The target is an HTH araC/xylS-type domain-containing protein from Alphaproteobacteria, possibly a single domain of it: MVAYNFQAQFAPDVESGRKRQTIRRDGKRRHARPGEAVQLYTGMRTKGCRQLGTGICTTSTYCAIREDGITLGNHPKVNIAEFARADGFRDFDHMKQWFRETHGLPFTGRLIAWEPQSS

The starting nanobody, numbered sequentially along its chain: QVQLQESGGGLVQAGGSLRLSCAASGSIRDFFTVGWYRQAPGKEREFVAGINIFGFTMYADSVKGRFTISRDNDTVYLQMNSLKPEDTAVYYCAASNIHFTFRSEDMDYWGQGTQVTVSS

Structure prediction before any mutation:
């Protein structure tokens, strides 16, 4: 299983199940594979650490955020506005600005999506 | 305007097999997820099986080992083996081009359904 931490601004949407995906840079720790359990937290490594929920990974694939759009694996079409909203942003301009400020553009990493588990 | 069409339903004896098909008026590969759902009289609609565009599959516990979801370029299939009377239901194909989940409330497009009846 793999744990993911979420900033406070995304935590309500993750907890409610409105946000069921995240885009992360590759790092030292591996990402969830399809079929693998995920654990969702906010405030990890702080006094305010709280579990938001659990899920089963359904998707773990290449994702790039560019000034002009989004690449998602080898999929030919991405509804950019709806994708940004599913990831917890108002629209693509909001998502693009957030990624530019936080990581820089172009951003490359992985889309991880999960089926929420009933509590 | 996207339309989904199910086919392959019918009447079969217990222990028998059926193969359901789901085709889209556009390309089925335009969807992130495609799933099969079923509803028996007097019961709530339930998830049966799903496949995403990257090849991941998921099954309800009640059908694991008996049903197999698959896809070719144009069509998603549900192979149903070892059918039981409790599998009797209307089977619906549904799809989303937004979500990567198989929850019925996340599905944007629905077919009209095909009846599967398993006699004892």
């Amino acid at each position: 299983m793999v744990a993911y931490n979420f900033q406070a601004q995304f935590a309500p949407d993750v907890e409610s199940g409105r946000k069921r995906q995240t885009i992360r840079r590759d790092g030292k720790r591996r990402h969830a594979r399809p079929g693998e359990a995920v654990q969702l937290y906010t405030g990890m490594r702080t006094k305010g650490c709280r579990q938001l929920g659990t899920g089963i990974c359904t998707t773990s694939t290449y994702c790039a955020i560019r000034e002009d759009g989004i690449t998602l694996g080898n999929h030919p079409k991405v509804n950019i506005a709806e994708f940004a909203r599913a990831d917890g942003f108002r629209d693509f301009d909001h998502m693009k600005q957030w990624f530019r400020e936080t990581h820089g553009l172009p951003f490359t990493g992985r889309l991880i999506a999960w089926e929420p588990q009933s509590s | 305007q996207v339309q989904l069409q199910e086919s392959g339903g019918g009447l079969v004896q217990a222990g028998g097999s059926l193969r359901l098909s789901c085709a889209a008026s556009g390309s089925i590969r335009d969807f992130f997820t495609v799933g099969w759902y079923r509803q028996a009289p007097g019961k709530e609609r339930e998830f049966v099986a799903g496949i995403n565009i990257f090849g991941f599959t998921m099954y309800a516990d009640s059908v694991k080992g008996r049903f197999t979801i698959s896809r070719d370029n144009d069509t998603v299939y549900l192979q149903m083996n070892s059918l039981k009377p409790e599998d009797t239901a209307v089977y619906y194909c549904a799809a989303s081009n937004i979500h990567f989940t198989f929850r019925s409330e996340d599905m944007d497009y629905w077919g009209q359904g095909t009846q599967v009846t398993v006699s004892s």

The site is a set of target strands, edged by loops and a helix. The binder's CDR3 places F100 against the target's T59, L72, F83, L111 and A113, with polar contacts to R20 and E115 nearby. CDR2 lies along the target's T58 to T61, and CDR1 meets its H75 and K77.

All structures and outcomes here are computed by a model, with no assay behind them. Each candidate is built on and compared with the template, the best design so far. Swaps always refer to the binder.

F32Y, F54W and H99W together are predicted to be severely damaging. The template's F32 rests on the target's L72 and H75, its F54 covers the target's T59 and T61, and its H99 hydrogen-bonds to the target's R20. All three side chains grow, but without a reliable pose the loss cannot be traced to any one.

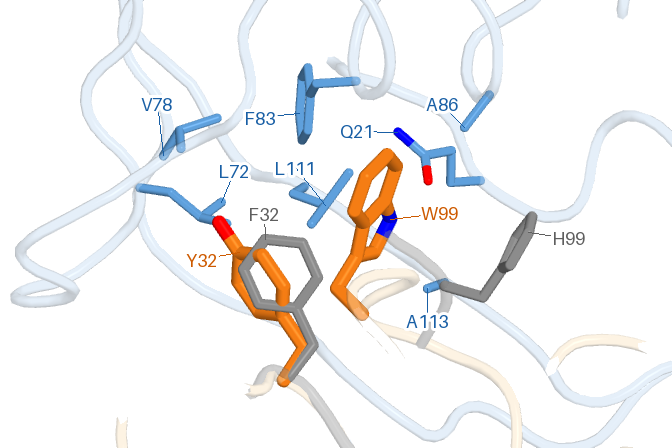
H99W and F32Y overlaid on the template's pose near the target's Q21, L72 and F83, with old side chains gray, new ones orange and target residues blue. Dashes in these pictures mark polar contacts in a single prediction; the discussion ignores those that don't recur across predictions.

With F100Y and F102Q, the nanobody is far less likely to bind, by the model, and has no dependable placement. The binder's F100 occupies a largely nonpolar patch that may not welcome a hydroxyl, while its F102 bonds to the target's E115 through the backbone.

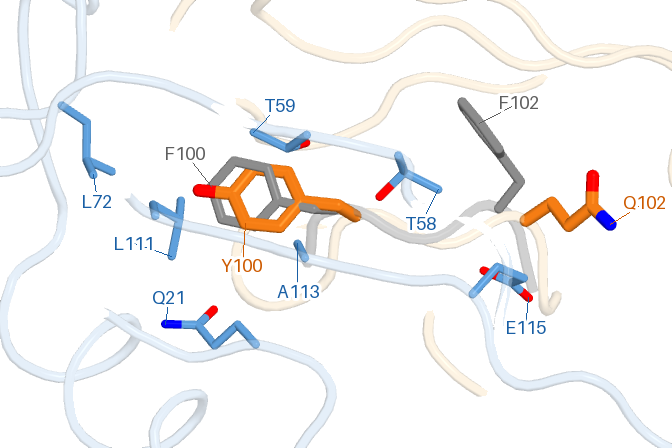
F100Y and F102Q beside the target's T58, L72, L111, A113 and E115.

A candidate with N52S, I53T and F102K scores far below the template. Its pose is uncertain. Shortening N52 could cost a hydrogen bond to the backbone of the target's T58, though I53's packing on the target's H75 is also at stake, as is the F102 ring.

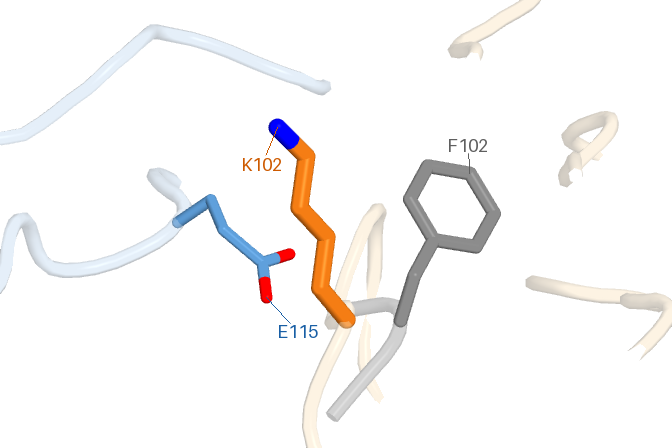
F102K overlaid on the template's pose by the target's E115.

R29N, F32L and D106N are predicted to bind much worse. Position 29 only grazes the target's H75 either way. Leucine 32 gives up the ring's packing on the target's L72 and H75, and the salt bridge from 106 to the target's R20 becomes a neutral hydrogen bond. Either loss could matter.

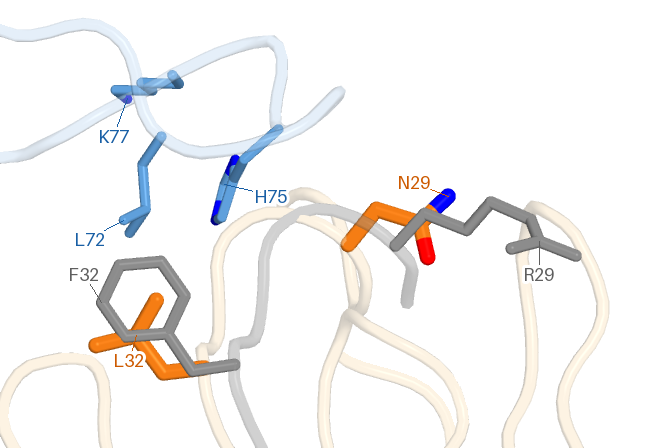
F32L and R29N near the target's L72, H75 and K77.

The combination of I53G, F54Q and I98H scores below the template. Histidine 98 keeps contact with the target's E82, but glycine lets go of its H75, and glutamine merely brushes its T59 to T61. Thinner CDR2 packing is a plausible cause.

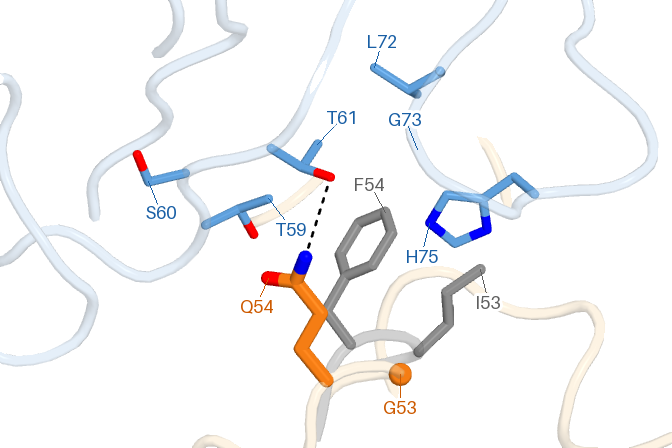
F54Q and I53G near the target's T59, T61 and H75.

F54W with S104R is predicted to be advantageous and becomes the template. Tryptophan covers the target's T59 and T61 with a broader ring, while 104 makes no lasting contact before or after. The binder's F100 and R103 also pick up the target's Q21 and P116, respectively. The contacts point toward W54, but the swaps are not separated.

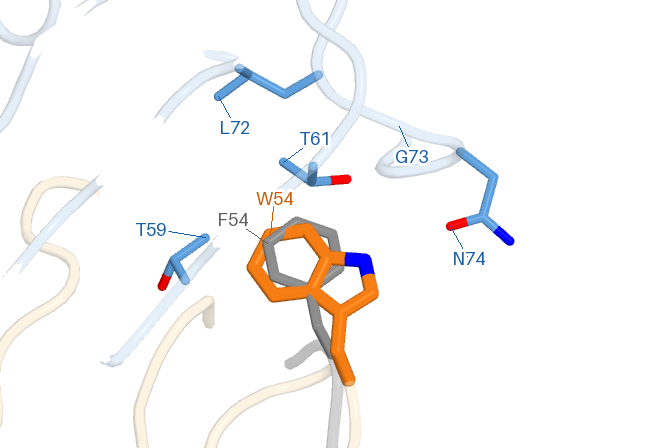
F54W beside the target's T59, T61 and L72.

H99Y and T101H make binding much less likely, by the model. Position 99 moves from a faint touch on the target's R20 to packing on its A86, and 101 keeps R20 but loses E115. The binder's R103 loses its hold on the target's E115 and P116, and its D106 loses the salt bridge, suggesting that the larger rings displace CDR3.

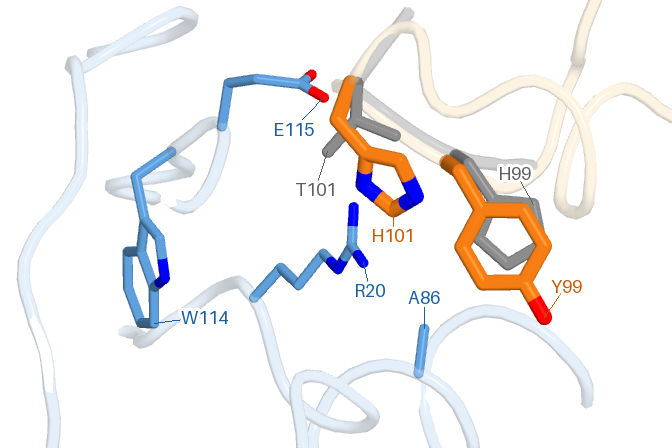
T101H and H99Y near the target's R20, A86 and E115.

A candidate carrying I53S, M58R and T101S is predicted to bind better, and all three swaps carry forward. Serine 53 hydrogen-bonds to the target's H75, and arginine 58 trades packing on the target's I56 and E115 for a salt bridge to E115, which serine 101 only skims. The binder's W54 gains a hydrogen bond to the target's T61 and contact with H75. These polar pairings may outweigh CDR3's lost contacts with the target's Q21 and R20 and a lost backbone bond to E115.

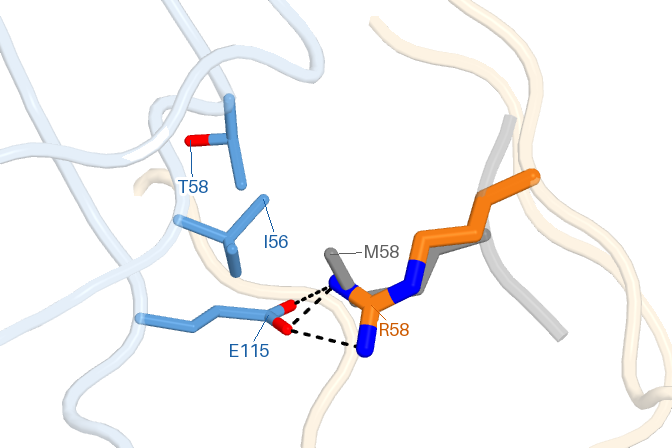
M58R beside the target's I56, T58 and E115.

W54F, F56Y and I98T are predicted to be tolerated, scoring about level with the template, which stays. Phenylalanine 54 retains the packing and adds the target's L72, but cannot hydrogen-bond to its T61. Tyrosine 56 keeps the target's P34, G35 and T58, while threonine 98 hardly reaches its E82. Small gains and losses may cancel.

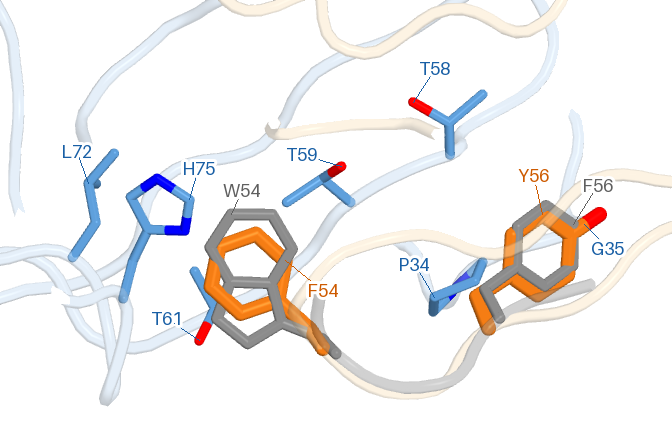
W54F and F56Y near the target's P34, G35, T58, T59 and T61.

For R29W, F56N and F102K, the prediction is much worse binding, with no settled pose. R29 is peripheral in the template, but asparagine 56 removes a ring from the target's P34 and G35. F102K now appears in a second poor candidate, so it is also suspect.

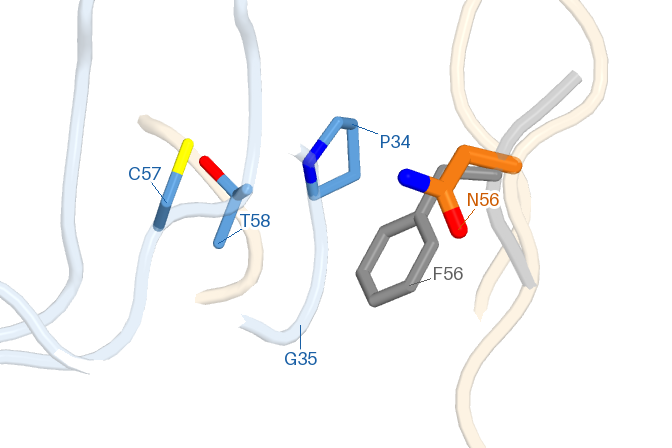
F56N overlaid on the template's pose near the target's P34, G35 and T58.

R29P, D30F and S101N score below the template. Proline 29 is out of contact, and asparagine 101 packs on the target's E115. Phenylalanine 30 lies on the target's H75 and P76 but forfeits a salt bridge to K77 and a backbone bond to H75, probably a poor exchange.

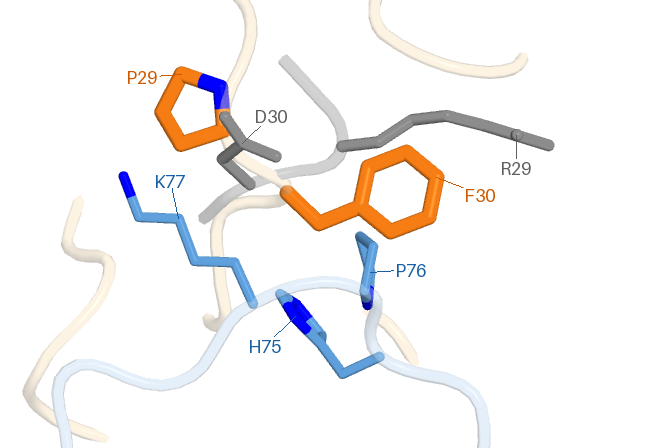
D30F and R29P beside the target's H75, P76 and K77.

Pairing S53I with F100I is predicted to be very damaging and leaves the pose unresolved. Isoleucine 53 cannot make serine's hydrogen bond to the target's H75, but earlier templates managed with it. That casts suspicion on position 100, where a branched side chain may not fill the ring's space.

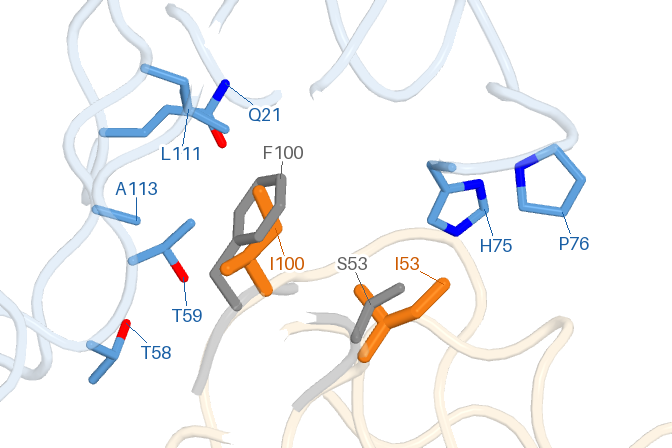
F100I and S53I near the target's T59, H75, L111 and A113.

F31D with I98T falls far below the template, and the model cannot place it with confidence. I98T, next to the target's E82, was part of a tolerated candidate, so F31D is the likelier culprit. F31 only grazes the target's H75, so its contacts do not explain the drop.

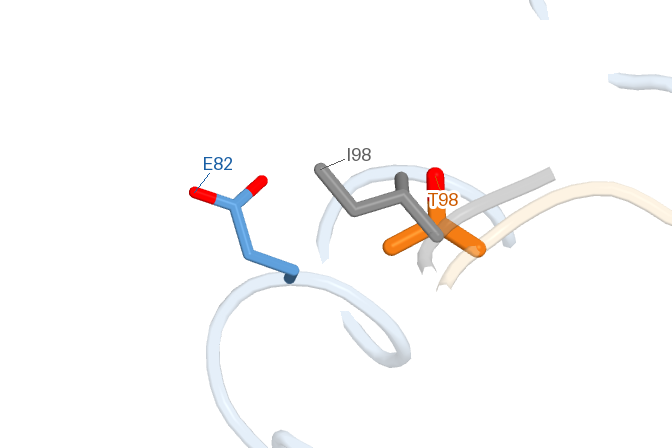
I98T overlaid on the template's pose by the target's E82.

With F32Y, F56Y and I98V, the nanobody is more likely to bind, by the model, and this becomes the template. Partners on the target are unchanged: L72 and H75 for 32, P34, G35 and T58 for 56, and E82 for 98. The swaps preserve ring or branched shapes, but the contacts reveal no reason for the gain.

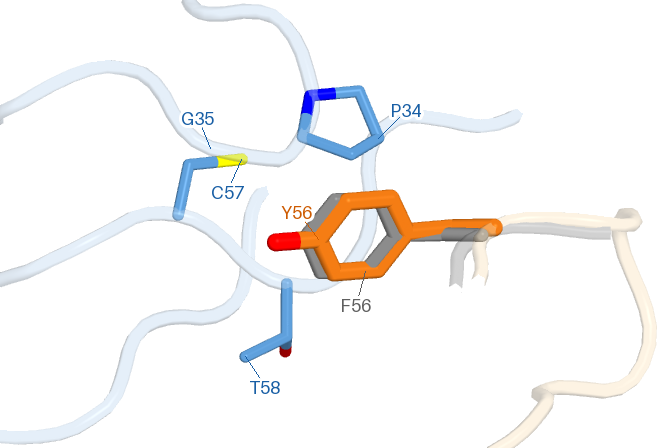
F56Y beside the target's P34, G35 and T58.

R29W, R58H and F100N are predicted to be heavily damaging, and no trustworthy pose emerges. Beyond the change at peripheral 29, mostly neutral histidine is a poor substitute in the salt bridge to the target's E115, and asparagine brings a small polar group to the patch around its L111.

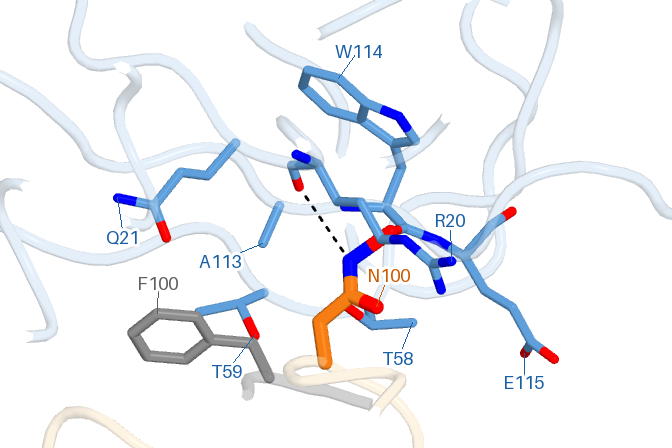
F100N near the target's T58, T59 and A113.

T33V and H99W are predicted to bind far worse. Position 33 stays off the target. Tryptophan 99 exchanges a hydrogen bond to the target's R20 for a bond to Q21 and packing on Q21 and F83. The binder's F100 loses the target's L72 and F83, and its V98 loses E82, so the bulky ring appears to crowd out its neighbors.

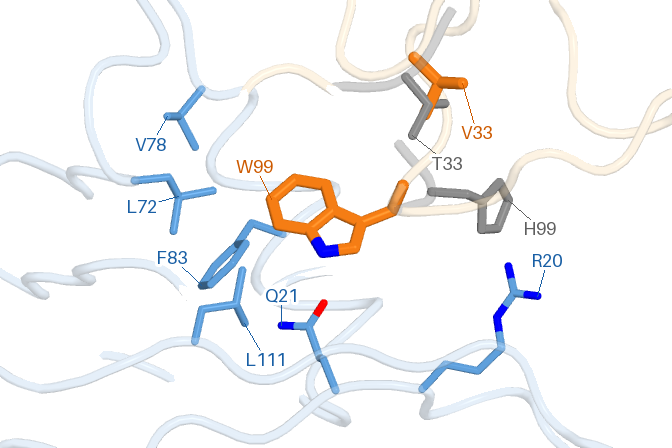
H99W and T33V near the target's R20, Q21, L72 and F83.

The set Y32V, S53Q and F100S scores far below the template, without a credible pose. It removes both the rings at 32 and 100 from the target's L72 and lengthens the side chain bonded to its H75. Any of these could contribute.

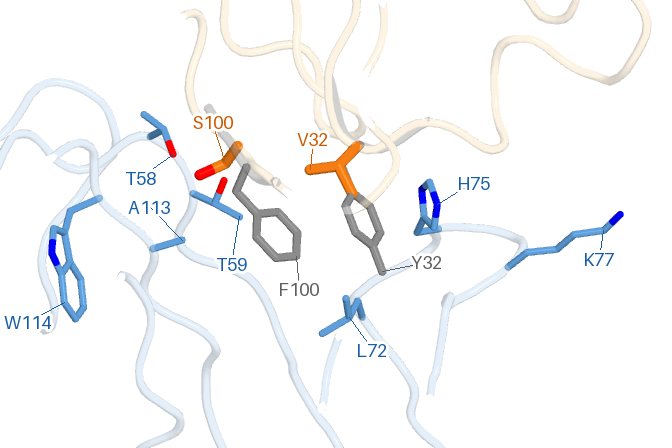
F100S and Y32V overlaid on the template's pose near the target's T59, L72 and H75.

Y32P with Y56W is much less likely to bind, by the model, which finds no firm placement. Proline removes the ring lying on the target's L72 and H75 and may distort CDR1. Tryptophan may be too large against the target's P34 and G35.

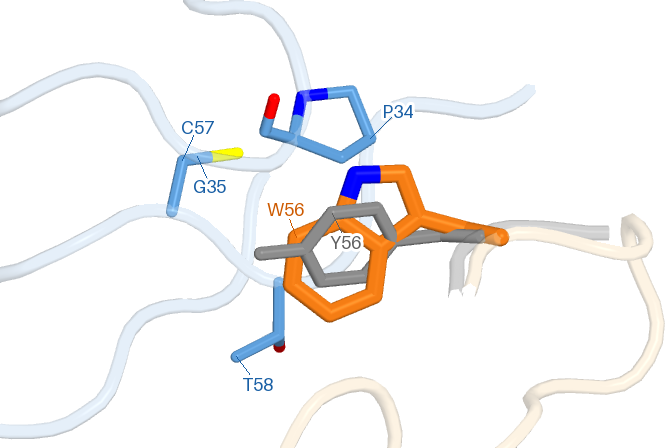
Y56W overlaid on the template's pose near the target's P34, G35 and T58.

The best design carries F32Y, I53S, F54W, F56Y, M58R, I98V, T101S and S104R. It has a confidently modelled interface and is predicted to bind far better than the start: QVQLQESGGGLVQAGGSLRLSCAASGSIRDFYTVGWYRQAPGKEREFVAGINSWGYTRYADSVKGRFTISRDNDTVYLQMNSLKPEDTAVYYCAASNVHFSFRREDMDYWGQGTQVTVSS

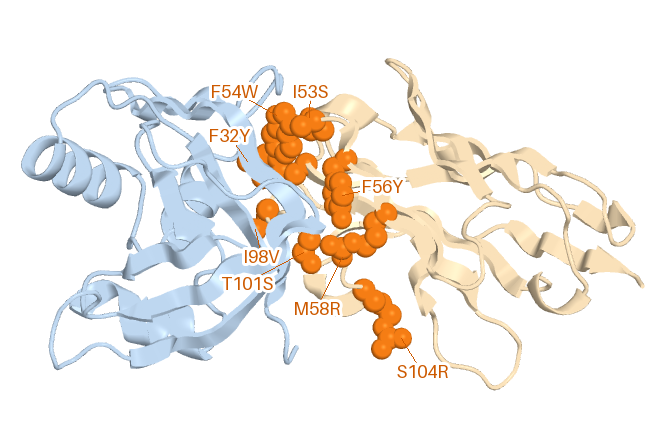
The final complex, with the target pale blue, the binder pale orange and side chains that differ from the start as orange spheres.

Every candidate combines swaps, so the preferences at single positions are inferences. The predictions favor phenylalanine at binder position 100, on the target's L72, F83, L111 and A113, with further rings around it. These are tyrosine or phenylalanine at 32 against the target's L72 and H75, the same at 56 against its P34 and G35, and tryptophan or phenylalanine at 54 over its T59 and T61.

At the rim, they favor matched charges: the binder's D30, R58 and D106 with the target's K77, E115 and R20, respectively. Hydrogen bonds from the binder's N52 and S53 to the target's T58 backbone and H75 complete the CDR2 surface. In CDR3, compact side chains suit 98 and 101, and histidine suits 99.

The predictions argue against larger rings at 99, against removing the salt bridges and against replacing F100, since even tyrosine there came with a large loss. F31 and F102 are also best kept, although their contacts with the target do not show why.